Tuning a nanobody against GrpE

The starting design is a nanobody modelled against GrpE, a co-chaperone from Nocardioides sp. JQ2195.

Target: MALEERTLDLQRLQAEFLNYKRRVDRDRELIKENATFAALAPITEVLDNIDRARQHGPLEDGFRSIAEQLERVVAGQGLVRYGAPGDAFDPTIHDALSHLGEDAEVEVTTVKVVAKGGYKIGDRVVQAAQVLVVDPVTGSTED

Starting nanobody: EVQLVESGGGLVQAGGSLRLSCVASGIITNFDILAWYRQPPGNERDWVATIYLEETYYADSVKGRFTVSRDNAKNTLYLQMNSLEPEDTATYYCWDILDDIWGQGTLVTVSS

This is the structural model for those sequences.
Amino acid sequence: MALEERTLDLQRLQAEFLNYKRRVDRDRELIKENATFAALAPITEVLDNIDRARQHGPLEDGFRSIAEQLERVVAGQGLVRYGAPGDAFDPTIHDALSHLGEDAEVEVTTVKVVAKGGYKIGDRVVQAAQVLVVDPVTGSTED
Amino acid sequence: EVQLVESGGGLVQAGGSLRLSCVASGIITNFDILAWYRQPPGNERDWVATIYLEETYYADSVKGRFTVSRDNAKNTLYLQMNSLEPEDTATYYCWDILDDIWGQGTLVTVSS
């Protein structure tokens, strides 16, 4: 009787400890992800400026080499750039700044211009892509 | 801070032409994506044209008649309007899309 009750108490305590440990381990992973997010998020401003410089002409070789190195370093930390002309519009990862009318060649709302690229770490969006979109022609086979 | 001022509006007869200007003043940081919108009397603003760097996009109702362009040295956006129709009567606005700044508008009236 007493031995069996102590055994059940120990089993309950073990289950409670395992649940606590799972919460602590998850909290530690979230802290690491948040720290990576917080460190990399301000760097997206620098990456945006590099992109703007590329839009105005080829980068000088020295600057281009450093820019490409920075891009590789942040990608190695999990920062993934997204957003390209031709992508299907997805409101969870894109901000549509304006609509450029209808386009008979698309079947869904589609990214036409990427004003600012998007960045994410895993599934977490750091910066939504800012885009201009085109819509399918009304009254055709779109959907 | 960027400020946009439209000019060049006026009264014109159908079939005529008009050129609108939109001059930006202040620091030009996001002058890469600019648009023209128009608001017919008693209606909502309608998209007219957009320019992104050297790429141009037009509403179907103005294709072939209107041309958007810009002069980066003067920080000026232009809208050349040809073959004007009474349906083009509106207040025309320029928009700096990334800064979300609108001009005050310039009135275009096309008489029949």

Residues are numbered sequentially along each chain, without an antibody numbering scheme. The nanobody spans a helix, strands and a loop on GrpE. At the helix, its D32 forms a salt bridge with R52 and its Y52 hydrogen-bonds to Q55. Along the strands, its I33, Y52 and Y57 cover K112, V113 and A115, while its I97 reaches L132. At the loop, its W47, T50 and Y57 surround L100, its I97 meets L97, and its Y37 hydrogen-bonds to S98.

Every structure here, and every gain, loss or tie, is a computed estimate rather than a measurement. Each trial mutates the best nanobody so far, called the template, and is compared with it.

1. Problem: The nanobody's E55, in CDR2, has no steady contact with GrpE, so what does E55F do? Solution: Predicted binding is much weaker, and no reliable pose emerges. The contacts do not explain why, though an exposed greasy ring may suit this spot poorly.

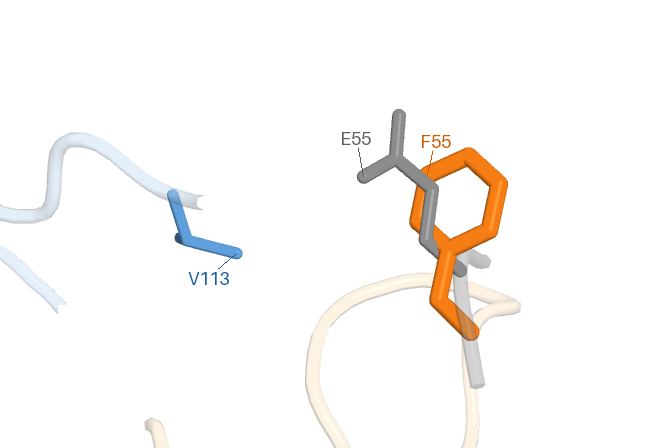
E55F near GrpE's V113, with the old side chain in gray, the new one in orange and target residues in blue. These views use one predicted model apiece and draw its polar contacts as dashes; the text counts only contacts that most of the models share.

2. Problem: What if E55R reverses the charge of that same unengaged residue? Solution: The mutant performs about equally in silico, and the template stays. Arginine finds no lasting partner either, which suggests that the sign of the charge matters little here.

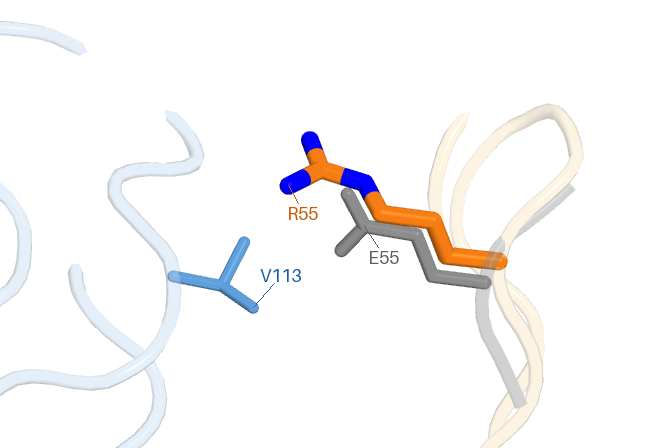
E55R beside the target's V113.

3. Problem: T50 in CDR2 rests against GrpE's L100; how does T50V fare? Solution: Predicted binding is essentially unchanged, so T50 remains. Valine, similar in shape but lacking the hydroxyl, contacts the target's L132 instead, as the nanobody's I33 now does too. Trading one leucine for another may be an even exchange.

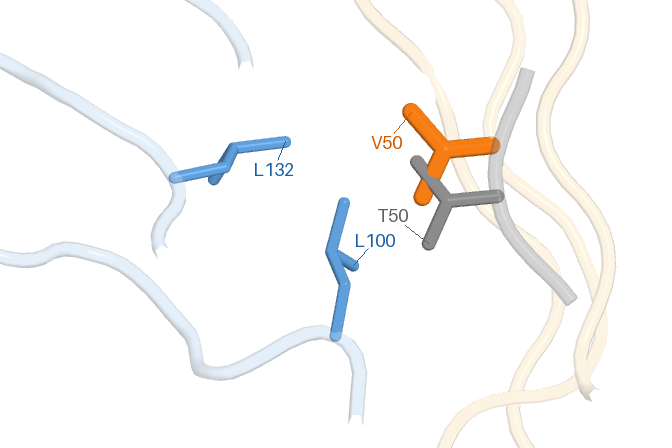
T50V with GrpE's L100 and L132.

4. Problem: T29 only grazes GrpE's R52, and D99 has no regular partner; what follows from T29S with D99S? Solution: The pair is expected to make little difference and is not kept. Neither serine holds a contact, but the pose shifts. The nanobody's F31 meets the target's R52 and H56, its I33 moves from A115 to L132, and its I97 leaves L132. These gains and losses may cancel.

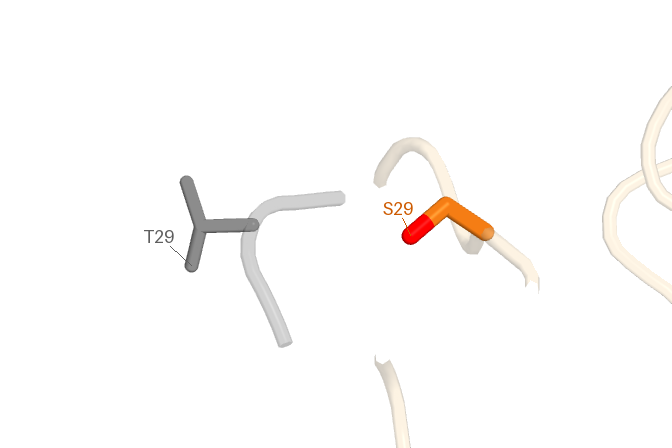
T29S, with the old binder laid onto the new pose and no target residue near enough to draw.

5. Problem: L53 brushes GrpE's Q55 and H56, while Y57 lies against L100, K112 and V113; what about L53I with Y57F? Solution: This design outperforms the template in silico and replaces it. I53 settles against the target's Q55 and F57 keeps all three neighbors, although the nanobody's I97 loses L132. Isoleucine may fit the helix better, and the largely nonpolar patch may have no use for a hydroxyl, but the two effects cannot be separated.

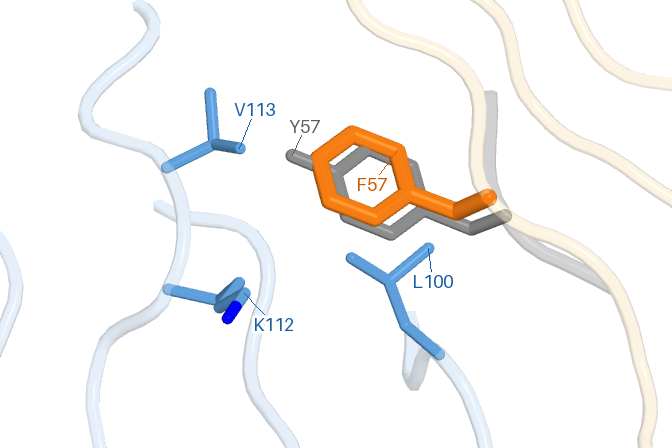
Y57F among the target's L100, K112 and V113.

6. Problem: With N30 against GrpE's R52 and T50 against L100, how do N30Y and T50N perform? Solution: The design is less likely to bind, by the model, and is dropped. Yet contacts grow: Y30 adds the target's H56, N50 adds a hydrogen bond to S98, and the nanobody's D32 and L98 lean on H56 and K116, respectively. A polar amide beside L100 may cost more than it earns, though either mutation could be responsible.

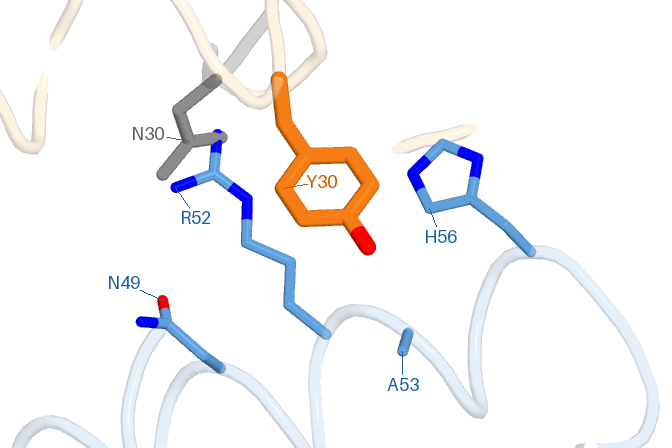
N30Y near GrpE's N49, R52, A53 and H56.

7. Problem: F57 covers GrpE's L100, K112 and V113, and I97 in CDR3 touches L97; what happens with F57W and I97A? Solution: Predicted binding is weaker, so both are discarded. W57 keeps the same partners, but A97 scarcely reaches the target's L97. At the helix, the nanobody's F31 takes over Q55 from I53, and its D32 loses a hydrogen bond to H56. Either the larger ring or the shorter side chain could be unsettling the fit.

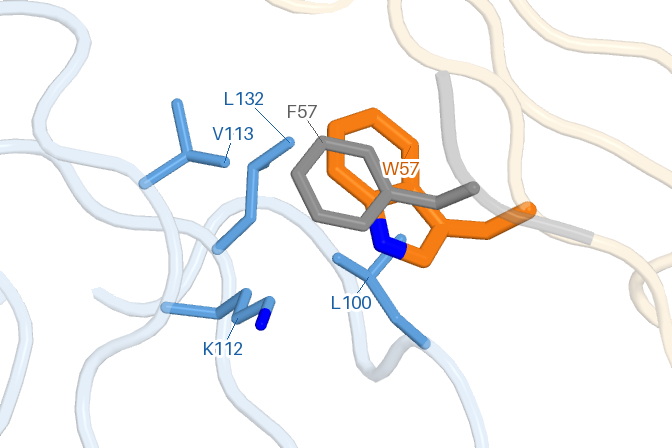
F57W with the target's L100, K112, V113 and L132.

8. Problem: I53 sits against GrpE's Q55; what is the effect of I53R? Solution: It is expected to hurt, and I53 stays. Arginine still touches Q55, so the contacts offer no clear reason. Perhaps a long, positive side chain is unwelcome near the target's R52.

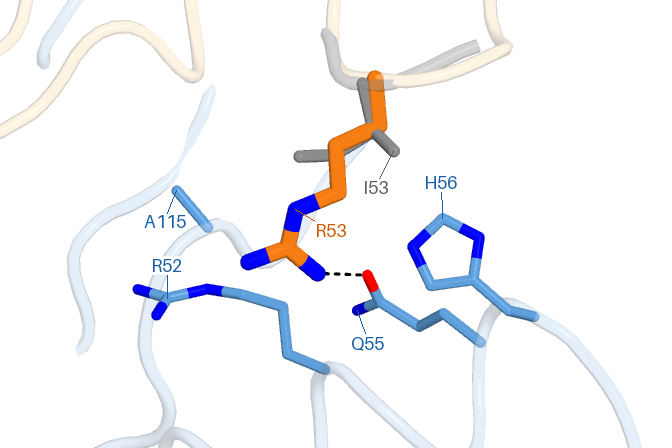
I53R near GrpE's R52, Q55, H56 and A115, with the old binder laid onto the new pose.

9. Problem: T50 touches GrpE's L100, while Y52 hydrogen-bonds to Q55 and rests on V113; where do T50G and Y52T lead? Solution: The design underperforms badly in silico, with no trustworthy pose, and is set aside. Shrinking both side chains plausibly hollows out the interface, and glycine may also loosen the nanobody's strand.

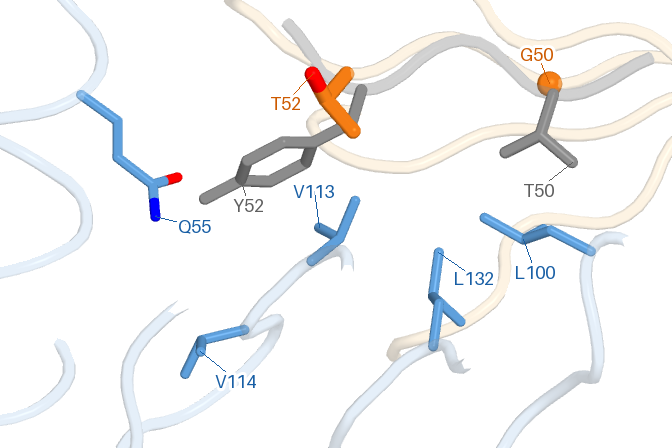
Y52T and T50G with the target's Q55, L100, V113, V114 and L132.

10. Problem: What does Y52H alone do to the residue linking GrpE's Q55 and V113? Solution: The mutant is expected to be a stronger binder and becomes the template. H52 stays against V113 but lacks the hydrogen bond to Q55, so that bond appears dispensable. A smaller ring may fit more comfortably, although no new contact accounts for the gain.

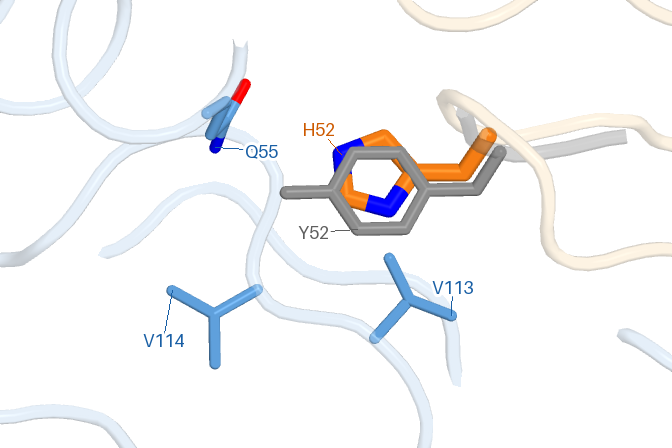
Y52H beside GrpE's Q55, V113 and V114.

11. Problem: I33 contacts GrpE's A115 and I53 contacts Q55; how does I33V with I53P compare? Solution: It is less likely to bind, by the model, so both isoleucines remain. V33 still meets A115, while P53 switches to the target's H56. Valine may fill the space less well, or proline may constrain CDR2 awkwardly.

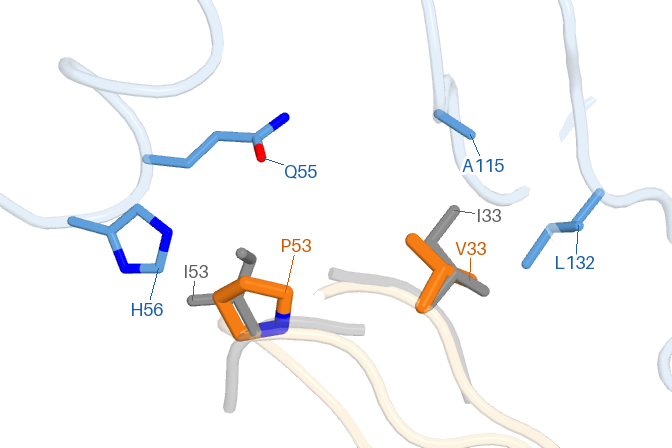
I33V and I53P with the target's Q55, H56, A115 and L132.

12. Problem: F31 makes glancing contact with GrpE's R52, and D99 has no steady partner; what comes of F31L with D99G? Solution: Predicted binding is stronger, and both mutations join the template. Neither new residue touches the target consistently, so the contacts leave this unexplained. The effect may come through the shape or flexibility of CDR1 and CDR3, and neither mutation can claim it alone.

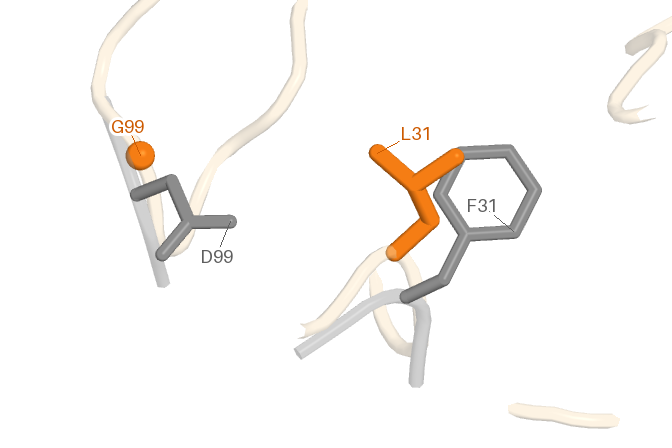
F31L and D99G, with no target residue close enough to show.

13. Problem: F57 lies on GrpE's L100, K112 and V113, and I97 on L97; what do F57Y and I97H bring? Solution: They are expected to hurt severely and are not kept. The model cannot place the nanobody with confidence. Since the starting design accommodates Y57, suspicion leans toward the polar histidine facing a leucine, though that mutation is not tested alone.

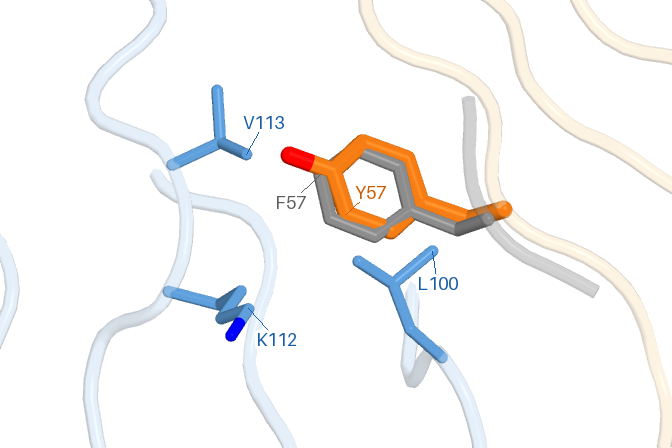
F57Y near the target's L100, K112 and V113.

14. Problem: T50 and F57 both touch GrpE's L100, with F57 also on K112 and V113; what about T50V plus F57M? Solution: This is expected to be a far weaker binder, and the template holds. Both positions let go of L100, with V50 turning to L132. The nanobody's I97 and L98 pick up L132 and A115, but its T29, W47 and I53 lose contacts with R52, G101 and H56, respectively. T50V was neutral on an earlier template, which points tentatively to the loss of the ring.

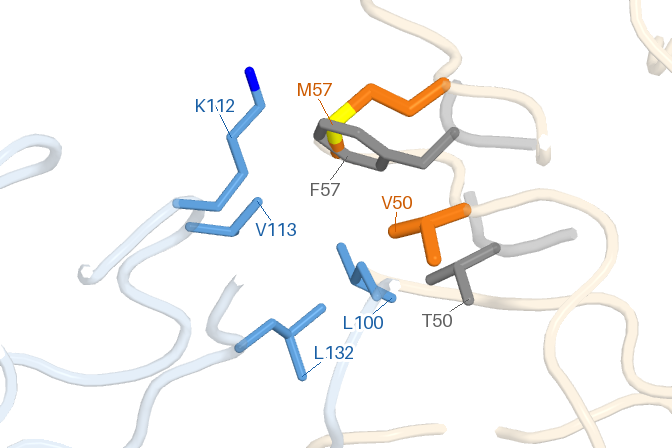
F57M and T50V with GrpE's L100, K112, V113 and L132.

15. Problem: N30 leans on GrpE's R52, and F57 spans L100, K112 and V113; how do N30Y and F57R fare together? Solution: The pair underperforms by a wide margin in silico and is dropped. Y30 has no stable contact, and R57 loses V113 while placing a positive charge near the target's K112. The nanobody's I97 gains L132, but its T29 loses a backbone hydrogen bond to R52. Repulsion and a looser hold on the helix may both contribute.

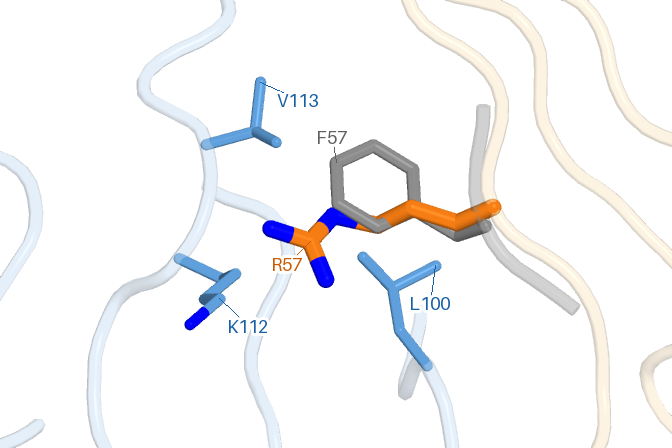
F57R beside the target's L100, K112 and V113.

16. Problem: N30 meets GrpE's R52, while I33 touches A115 and L132; what results from N30K with I33F? Solution: The design is much less likely to bind, by the model, and yields no dependable pose, so neither carries forward. Lysine could repel the target's R52, and phenylalanine could crowd the strands.

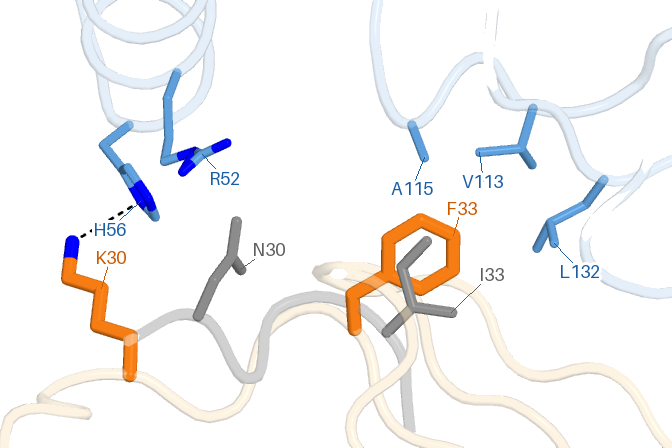
I33F and N30K near GrpE's R52, H56, V113, A115 and L132.

17. Problem: I53 rests on GrpE's Q55 and H56, and I97 on L97; what do I53F and I97F do? Solution: Predicted binding is far weaker, with no convincing pose, and the template stands. Both positions stay hydrophobic, so the bulk or shape of one or both rings is the likelier cause.

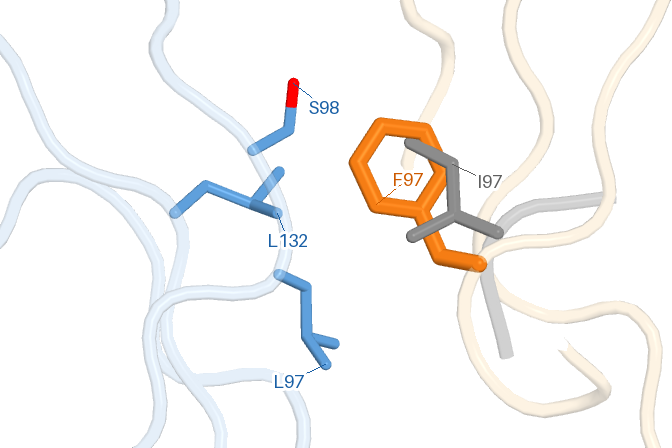
I97F with the target's L97, S98 and L132.

The best design comes from trial 12 and carries F31L, Y52H, L53I, Y57F and D99G. It far outperforms the starting nanobody in silico, and its interface is modelled with confidence.

Final nanobody: EVQLVESGGGLVQAGGSLRLSCVASGIITNLDILAWYRQPPGNERDWVATIHIEETFYADSVKGRFTVSRDNAKNTLYLQMNSLEPEDTATYYCWDILGDIWGQGTLVTVSS

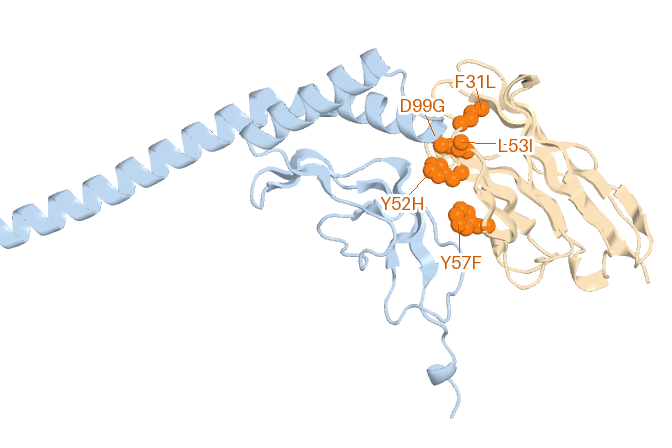
The final complex, with GrpE in pale blue, the nanobody in pale orange and side chains that differ from the start as orange spheres.

What does GrpE want from a binder? At its helix, the predictions favor a polar grip. The nanobody's D32 pairs with R52 and hydrogen-bonds to H56, while the backbone of T29 and the modest side chain of N30 also hold R52. Beside them, an isoleucine at 53 rests on Q55 and H56.

Across the strands and loop, they favor well-sized, mostly nonpolar contacts. The nanobody's W47, T50 and F57 enclose GrpE's L100, its F57 and compact H52 ring cover V113, its I33 meets A115 and L132, and its I97 meets L97.

They disfavor arginine at nanobody position 53 and phenylalanine at 55. With less certainty, since the evidence comes from paired mutations, they also argue against positive charge facing the target's R52 or K112, losing the ring at 57, shrinking 50 and 52 together, and replacing the isoleucines at 33, 53 and 97 with larger or smaller residues. Extra contacts alone do not ensure stronger predicted binding.